The target is a bacterial PTS EIIA type-4 domain-containing protein: MKYGIVIAHGPLGDAFLKAAKSIMGTDEGLFPLSVTDMSLQEIESRLTSIVNEPCDDVEGIIVMACLRGGSSWNVSAAVAKDRPHVRLVSGLNLAMLLTFLLKRDILSLDELVEEMKKEAAKGITSLQLAG

The starting binder is a nanobody, numbered sequentially rather than by an antibody scheme: QVQLVESGGGLVQAGGSLRLSCAASGFTSKVWRMEWYRQAPGKEREGVAAISSSGHGTRYADSVKGRFTISRDNAKNTVYLQMNSLKPEDTAVYYCNVFAISSTKPPQHYWGQGTQVTVSA

The predicted pose of the binder on its target:
């Protein structure tokens, strides 16, 4: 199974998991991590603890962040470095998360990351008014 | 507070079977994996079986492979260890262990109190 870690401020990670469970009937393999009031060292320590924990069905771990750049991104990138089973993606929205759940069993780790990015961007549009 | 309570231990003759249960309560964190460990008198605690959060990733110590089966019931937050073809060498205190992840607390292992399994010749 491919696993997901949602890194976000405050309760947003938990809210993503609740939304996924409401829409898809499951949040299996999704895990939240709040960065609120945490040092960069603590965030790094918690991510490292999770990705190093042995689990016999891990095909990959995708770390999903809402924002590109900033401290939590940099720390997550450092944890993913030199770990071929770990990927990091930004721009997390609900479309991206649902795509992860729908496609994780049929796509390779790299194919899944690309599909998640594609689907996250696909719905970003606005109503074009005539005239 | 998280609590893990093992049950199902006891005295059994060689060749017999037992089913251990580990019920988790007070659990607000998400479970990464659940495991059974055992500790025989005078020996170090050793891993026996592990199961992933999905229930599909299982692993067994070589000494129990083919005889023991780990399973879980996510609705009841309970992990089971079916032990068949028991041998005197299986005599030990059996512990369940959960690695759990929450959004705000450090990821950590939680241990039960253990249940005694005694296999007579």
């Amino acid at each position: 199974m491919k696993y997901g870690i949602v890194i976000a401020h405050g309760p947003l990670g938990d809210a993503f998991l609740k939304a996924a469970k409401s829409i898809m009937g499951t949040d299996e393999g999704l895990f939240p991590l709040s960065v609120t009031d945490m040092s960069l060292q603590e965030i790094e320590s918690r991510l490292t603890s999770i990705v190093n924990e042995p689990c016999d069905d891990v095909e990959g771990i995708i770390v999903m962040a809402c924002l590109r750049g900033g401290s939590s991104w940099n720390v997550s990138a450092a944890v993913a470095k030199d770990r071929p089973h770990v990927r990091l993606v930004s721009g997390l929205n609900l479309a991206m998360l649902l795509t992860f759940l729908l496609k994780r069993d049929i796509l390779s780790l790299d194919e899944l990351v690309e599909e998640m990015k594609k689907e996250a961007a696909k719905g970003i549009t606005s109503l074009q008014l005539a005239g | 507070q998280v609590q893990l309570v093992e049950s199902g231990g006891g005295l059994v003759q060689a060749g017999g079977s037992l089913r251990l249960s580990c019920a988790a309560s007070g659990f607000t964190s998400k479970v990464w994996r659940m495991e059974w460990y055992r500790q025989a008198p005078g020996k170090e605690r050793e891993g026996v079986a592990a199961i992933s959060s999905s229930g599909h990733g299982t692993r067994y110590a070589d000494s129990v492979k083919g005889r023991f089966t780990i399973s879980r019931d996510n609705a009841k937050n309970t992990v089971y260890l079916q032990m068949n073809s028991l041998k005197p060498e299986d005599t030990a205190v059996y512990y369940c262990n959960v690695f759990a992840i929450s959004s705000t607390k450090p990821p950590q292992h939680y241990w039960g109190q253990g249940t005694q399994v005694t296999v007579s010749a």

Every structure and outcome here is a computed prediction, with no lab measurement behind it.

Problem: In the starting binder, our first parent, CDR2's S52 hydrogen-bonds to target D57. In CDR3, S102 grazes target P32 and P106 rests against target R46. Might the S52->F + S102->A + P106->D mutant be expected to bind more poorly?

Solution: Yes, much poorer binding is expected, and no reliable pose emerges. Phenylalanine cannot make serine's hydrogen bond, and losing proline may loosen CDR3, but the effects cannot be separated.

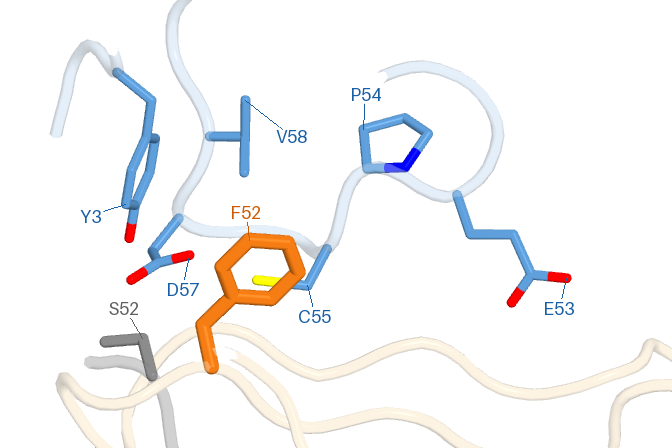
S52->F near target C55 and D57, with the old side chain gray, the new one orange and target residues blue. In every panel, a dashed line is a polar contact in that particular model; the text counts only contacts that most of the models share.

Problem: Binder S52 bonds to target D57, while in CDR3, F99 lies against target E53 and I101 against target F31 and I50. Does S52->D + F99->K + I101->L reduce predicted binding?

Solution: Yes, sharply, leaving no trustworthy complex to inspect. One plausible cause is repulsion between the new aspartate and target D57.

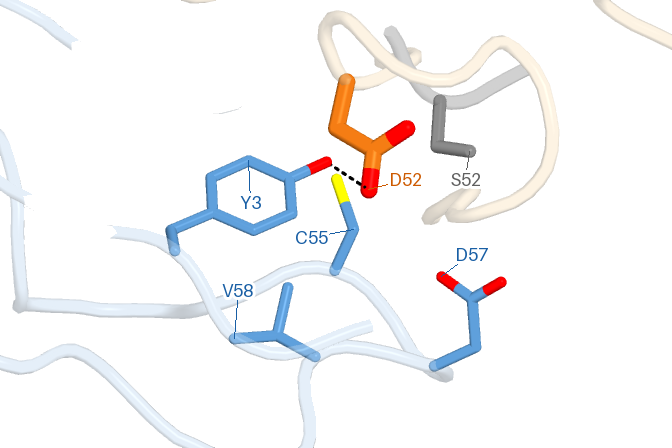
S52->D beside target Y3, C55 and D57.

Problem: CDR1's K30 forms a salt bridge with target D27, bonds to the backbone of target D27 and L30, and touches target L17 and F31. Binder S53 skims the surface near target E28, and binder P107 meets target R46 and I50. Is K30->I + S53->G + P107->E predicted to be a better binder than the parent?

Solution: No, it is predicted to be far poorer, and its placement is uncertain. Isoleucine lacks the charged tip behind lysine's polar contacts, which may account for part of the loss.

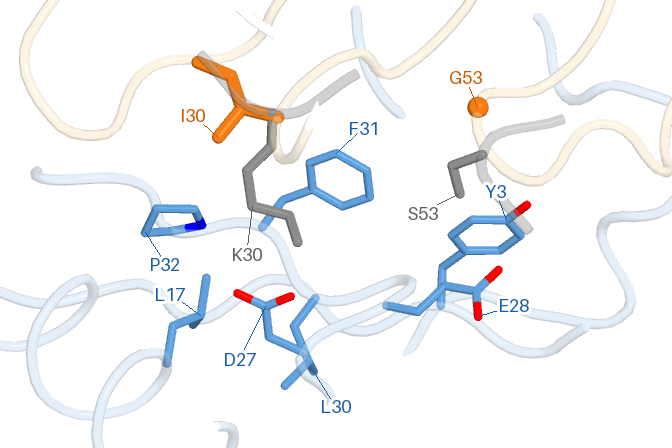
K30->I and S53->G with target D27, L30 and F31.

Problem: Binder K30 holds target D27, S53 lies near target E28, and S54 touches target M1 while bonding to target D57. Might K30->F + S53->D + S54->N be expected to weaken binding?

Solution: Yes, far weaker binding is expected, with no dependable pose. The replacements remove a positive charge and add a negative one near acidic target residues, probably an unfavorable combination.

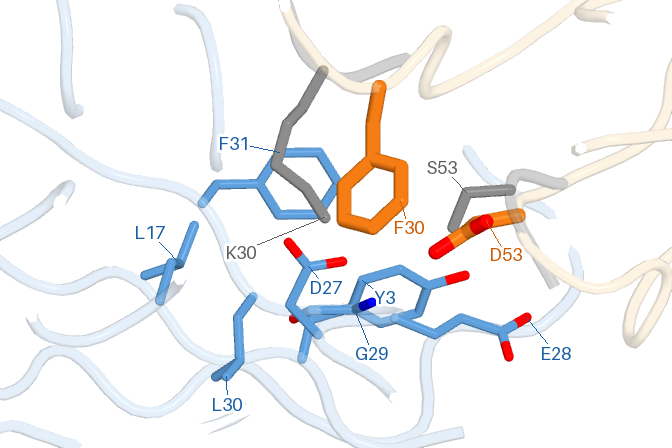
K30->F and S53->D laid onto the parent's pose, near target D27, E28 and F31.

Problem: Binder S52 bonds to target D57, S53 brushes target Y3 and F31, and F99 meets target E53. Does S52->K + S53->H + F99->Y reduce modelled binding?

Solution: Yes, greatly, and the mutant cannot be placed with confidence. Lysine would seem to suit an acidic neighbor, but this stretch of CDR2 may lack room for two larger side chains.

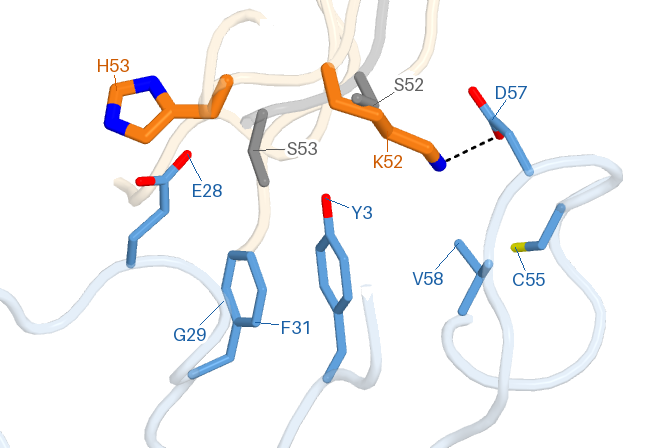
S52->K and S53->H among target Y3, E28 and D57.

Problem: Binder K30 pairs with target D27, S54 bonds to target D57, and S102 grazes target P32. Should K30->L + S54->D + S102->L be expected to outperform the parent?

Solution: No, it is predicted to bind far more poorly, without a settled pose. Losing the lysine's salt bridge while putting an acid near target D57 likely spoils the charge match.

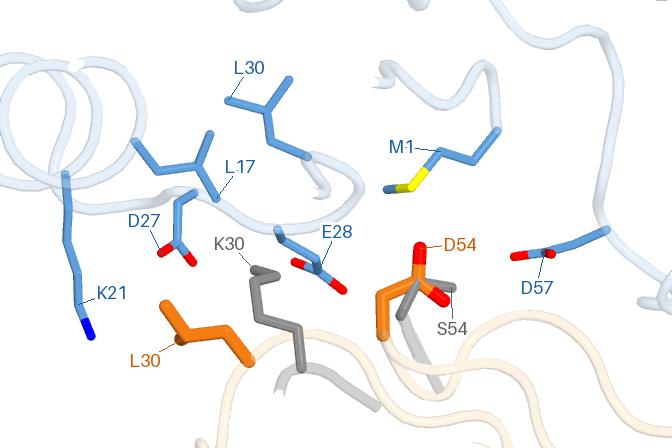
K30->L and S54->D laid onto the parent's pose, with target M1, D27 and D57.

Problem: Binder S54 contacts target M1 and D57, F99 leans on target E53, and I101 sits against target F31 and I50. Might S54->Y + F99->R + I101->M be expected to bind more poorly?

Solution: Yes, poorer binding is expected, though a pose survives. Y54 spreads over target M1, Y3, E28, G29 and R104 but loses the bond to D57. M101 keeps isoleucine's partners, and R99 hardly reaches target E53. Elsewhere CDR2 gains contacts, while binder W32 loses target I61 and binder R33 loses its bond to target P54. The gains in CDR2 may come at CDR1's expense.

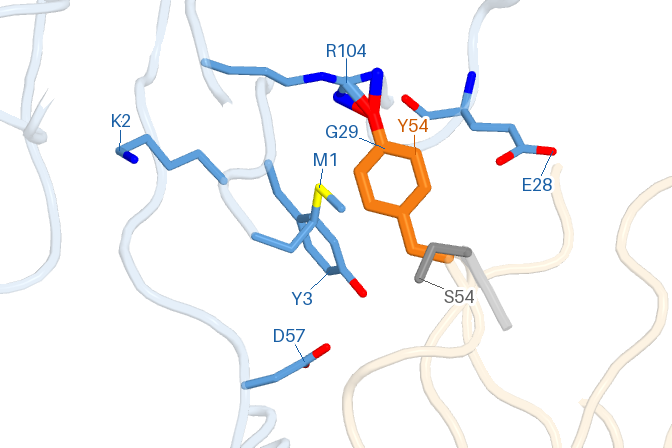
S54->Y with target M1, Y3, E28 and R104.

Problem: CDR1's V31 lightly touches target F31, which binder I101 also contacts, and binder S54 meets target M1 and D57. Does V31->L + S54->M + I101->L reduce predicted binding?

Solution: Yes, severely. No credible pose is available to explain why, though methionine gives up serine's hydroxyl and leucine's different branching could fit less well at 101.

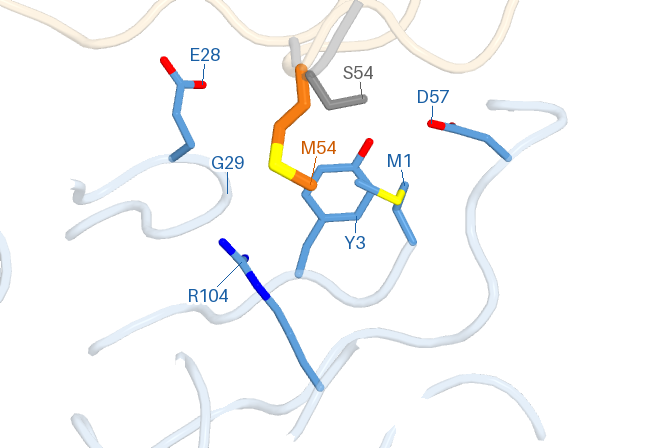
S54->M near target M1, Y3 and D57.

Problem: Binder S53 only skims target Y3, E28, G29 and F31, F99 rests on target E53, and S102 grazes target P32. Is S53->G + F99->D + S102->T a better predicted binder than the parent?

Solution: Yes, it is predicted to bind better, and it becomes the parent. The pose shifts: D99 forms a salt bridge with target R46, T102 bonds backbone to backbone with target S34, and G53 has no steady contact. Binder T58 gains bonds to target D56, and binder R33 trades the backbone of target P54 for that of S49. The new charge pair is an appealing explanation, but no replacement is tested alone.

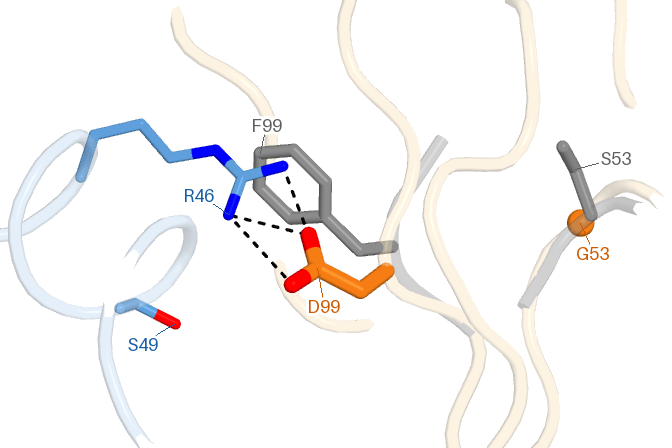
F99->D and S53->G with target R46 and S49, the earlier binder laid onto the mutant's pose.

Problem: In this parent, V31 brushes target F31, S54 only skims target Y3, E28 and D57, and T102 bonds to the backbone of target S34. Might V31->I + S54->G + T102->S be expected to bind more poorly?

Solution: No, better binding is expected, and all three replacements carry forward into the new parent. I31 still brushes target F31, S102 keeps the backbone bond, and G54 has no lasting contact. Binder R33 now also rests on target C55. These contacts explain little; perhaps adjacent glycines let CDR2 turn more comfortably.

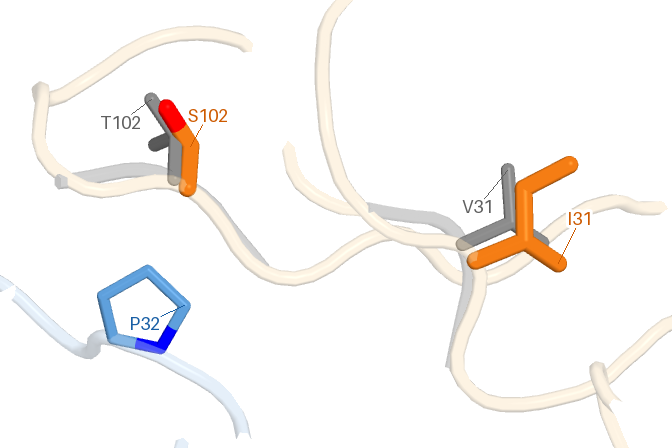
T102->S and V31->I, shown with target P32.

Problem: Binder S52 bonds to target D57, and S103 to target D14, P32 and S34. Binder K105 contacts target D37 and M38 and forms a salt bridge with target E42. Does S52->G + S103->T + K105->R reduce computed binding?

Solution: Yes, drastically, with no reliable pose. Glycine removes the hydroxyl that serves target D57, and even the conservative CDR3 replacements may upset closely fitted polar contacts.

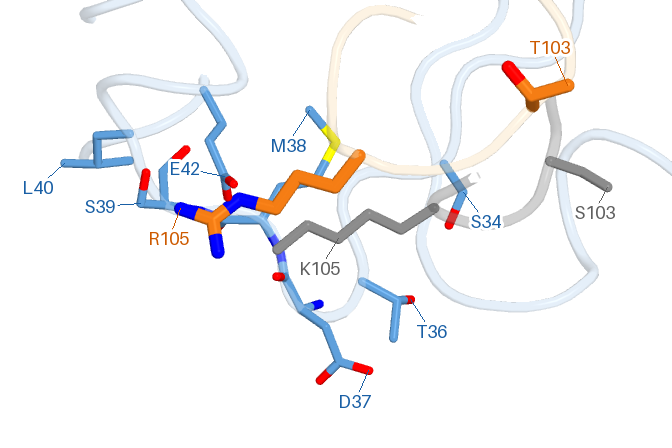
S103->T and K105->R laid onto the parent's pose, near target S34, D37, M38 and E42.

Problem: Binder K30 and D99 form salt bridges with target D27 and R46 respectively, and binder S103 bonds to target D14. Is K30->S + D99->F + S103->G predicted to improve on the parent?

Solution: No, it is modelled as a far poorer binder whose position is unresolved. Stripping two charges and a hydroxyl probably removes several anchors at once.

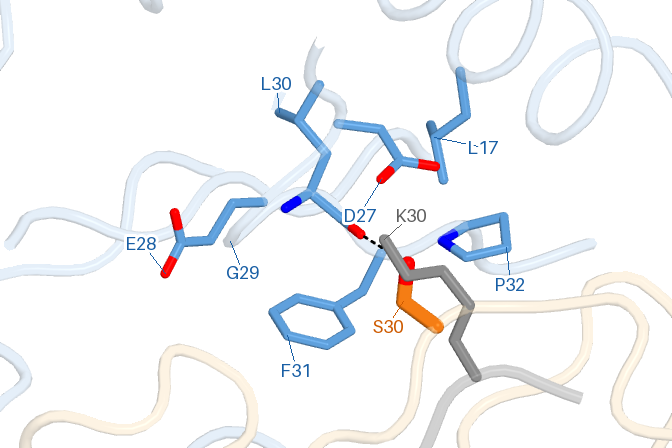
K30->S beside target D27, L30 and F31.

Problem: CDR2's I51 grazes target C55, S52 bonds to target D57, and binder D99 pairs with target R46. Might I51->L + S52->R + D99->T be expected to bind less well?

Solution: Yes, much poorer binding is expected. The binder shifts, with R52 lying against target E53 and neither L51 nor T99 holding a contact. Binder R33 gains a salt bridge to target E53, but binder W32 loses target I61 and its bond to target I50. Arginine's bulk and the lost pairing with target R46 may together unseat the binder.

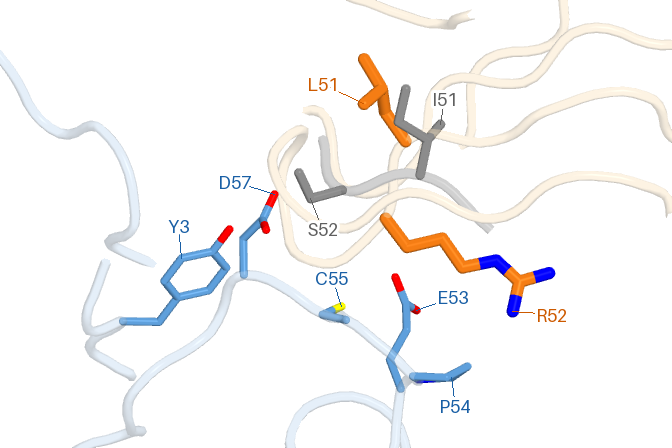
S52->R and I51->L with target E53, C55 and D57.

Problem: In CDR3, A100's backbone bonds to target R46, I101 nestles against target F31, L33 and I50, and S103 bonds to target D14. Does A100->L + I101->Y + S103->G reduce predicted binding?

Solution: Yes, by a wide margin, and no convincing complex forms. Tyrosine may be too large and polar for that hydrophobic patch, while glycine offers target D14 no side chain.

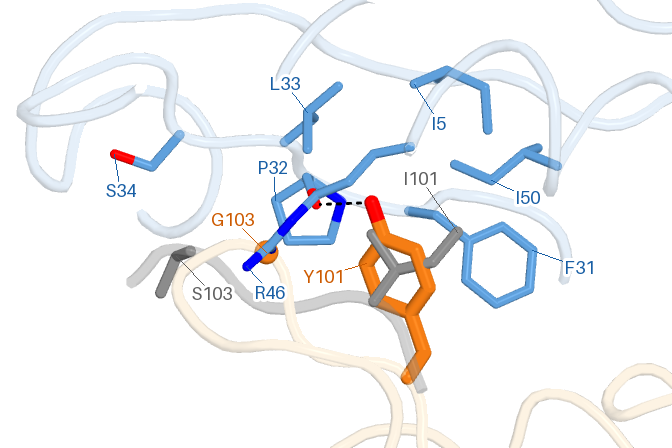
I101->Y and S103->G among target F31, L33, S34 and I50.

Problem: Binder D99 pairs with target R46, S103 bonds to target D14, P32 and S34, and T104 just reaches target S34. Is D99->L + S103->I + T104->A expected to bind better than the parent?

Solution: No, it is predicted to be a poorer binder. L99 rests on target S49 with no salt bridge, I103 merely grazes target G10, D14 and S34, and A104 makes only glancing contacts. Nonpolar contact seems a poor substitute for the polar bonds here.

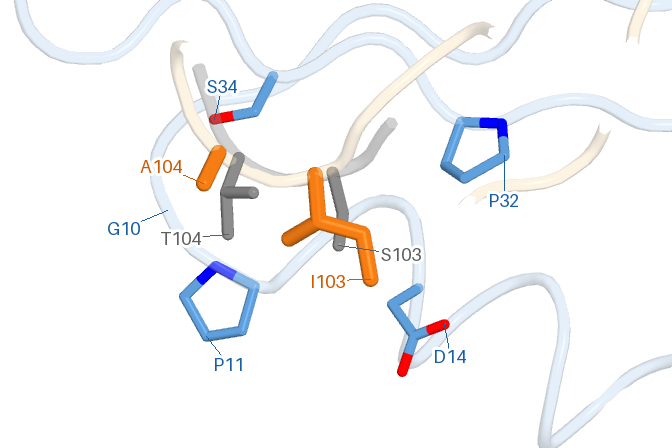
S103->I and T104->A near target G10, D14 and S34.

Problem: Binder K30 engages target D27, L30 and F31, D99 pairs with target R46, and T104 skims target S34. Might K30->R + D99->F + T104->N be expected to bind more poorly?

Solution: Yes, far poorer binding is expected, with no dependable placement. Phenylalanine cannot form a salt bridge with target R46, and arginine, though still positive, may not fit where lysine's compact tip meets the target backbone.

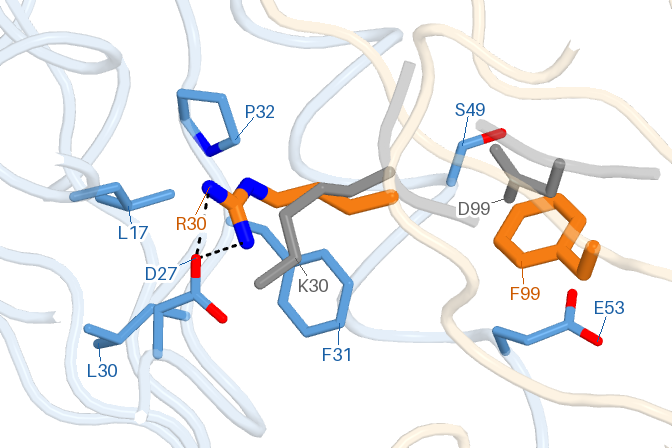
K30->R and D99->F with target D27, L30, S49 and E53.

Problem: The backbones of binder A100 and S102 bond to target R46 and S34 respectively, and CDR3's Q108 also bonds to and leans on target R46. Does A100->S + S102->Y + Q108->E reduce modelled binding?

Solution: Yes, greatly. S100 keeps its backbone bond, but Y102 loses the one to target S34, and binder S103 loses its backbone bond to target P32. E108 finds no steady partner, despite a charge that might suit target R46. Tyrosine may be prying CDR3 away from the target's strand.

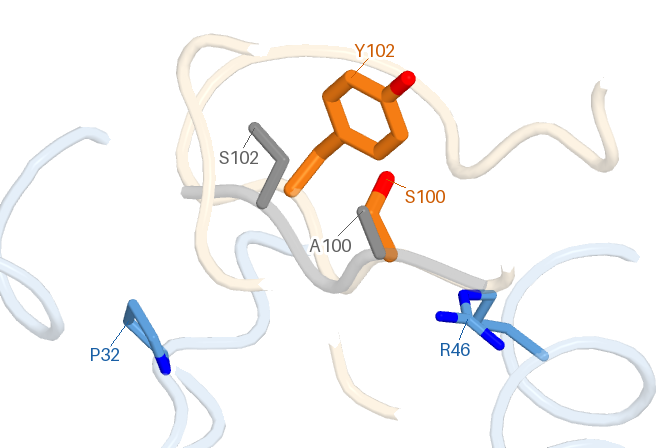
S102->Y and A100->S beside target P32 and R46.

Problem: Binder I31 brushes target F31, CDR2's A50 grazes target C55, and binder S102 pairs with the backbone of target S34. Is I31->V + A50->I + S102->L a better predicted binder than the parent?

Solution: No, it is predicted to be far poorer. V31 still brushes target F31 and binder I50 settles against target C55, but L102 loses the backbone bond. Binder S52 and H56 also lose their bonds to target D57 and E28, despite new bonds from binder R33 and R59. Added bulk may displace both CDR2 and CDR3.

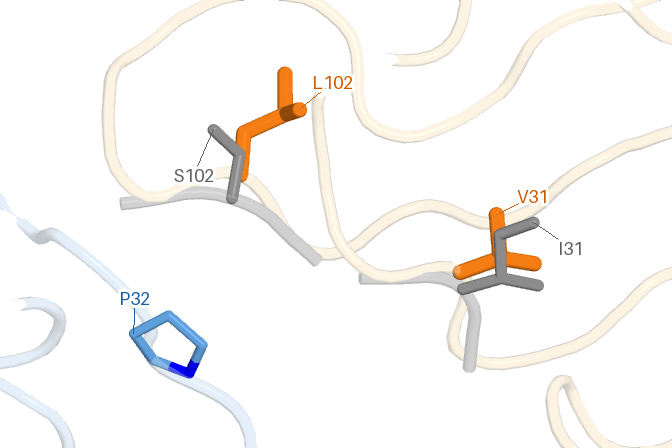
S102->L and I31->V, shown with target P32.

The best design overall is V31->I + S53->G + S54->G + F99->D, with position 102 back to its original serine. It is predicted to bind far better than the start, although its modelled interface is only moderately confident.

Its sequence is: QVQLVESGGGLVQAGGSLRLSCAASGFTSKIWRMEWYRQAPGKEREGVAAISGGGHGTRYADSVKGRFTISRDNAKNTVYLQMNSLKPEDTAVYYCNVDAISSTKPPQHYWGQGTQVTVSA

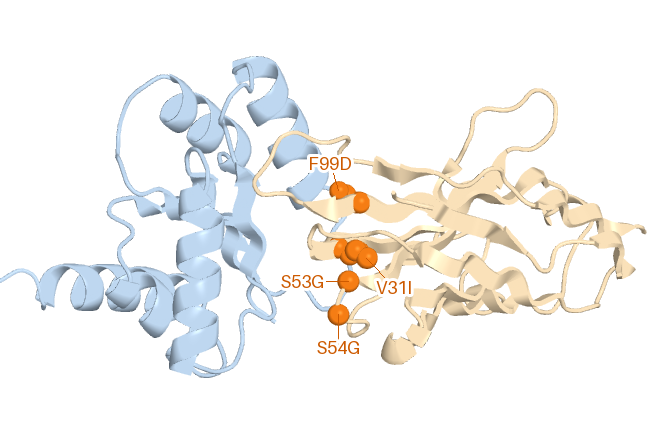
The whole final complex, with the target pale blue, the binder pale orange and side chains that differ from the start as orange spheres.

The predictions favor a binder with a hydrophobic center surrounded by well-placed polar contacts. At the center, binder W32 and I101 together cover target Y3, F31, L33, I50 and I61, though W32 itself is never varied. Around them, the favored charges are lysine at 30 for target D27, aspartate at 99 for target R46, and lysine at 105 for target E42. Binder R33 and R59, also unvaried, bond to the stretch from target S49 to E53.

Elsewhere the predictions favor small side chains: serine at 52 for target D57, glycines at 53 and 54, serine or threonine at 102 where the backbone meets target S34, and serine at 103 for target D14. They disfavor replacing binder K30 or I101, giving up the aspartate at 99, putting acids or bulk at 52 through 54, and crowding 102. Because every mutant combines replacements, each of these preferences remains an inference.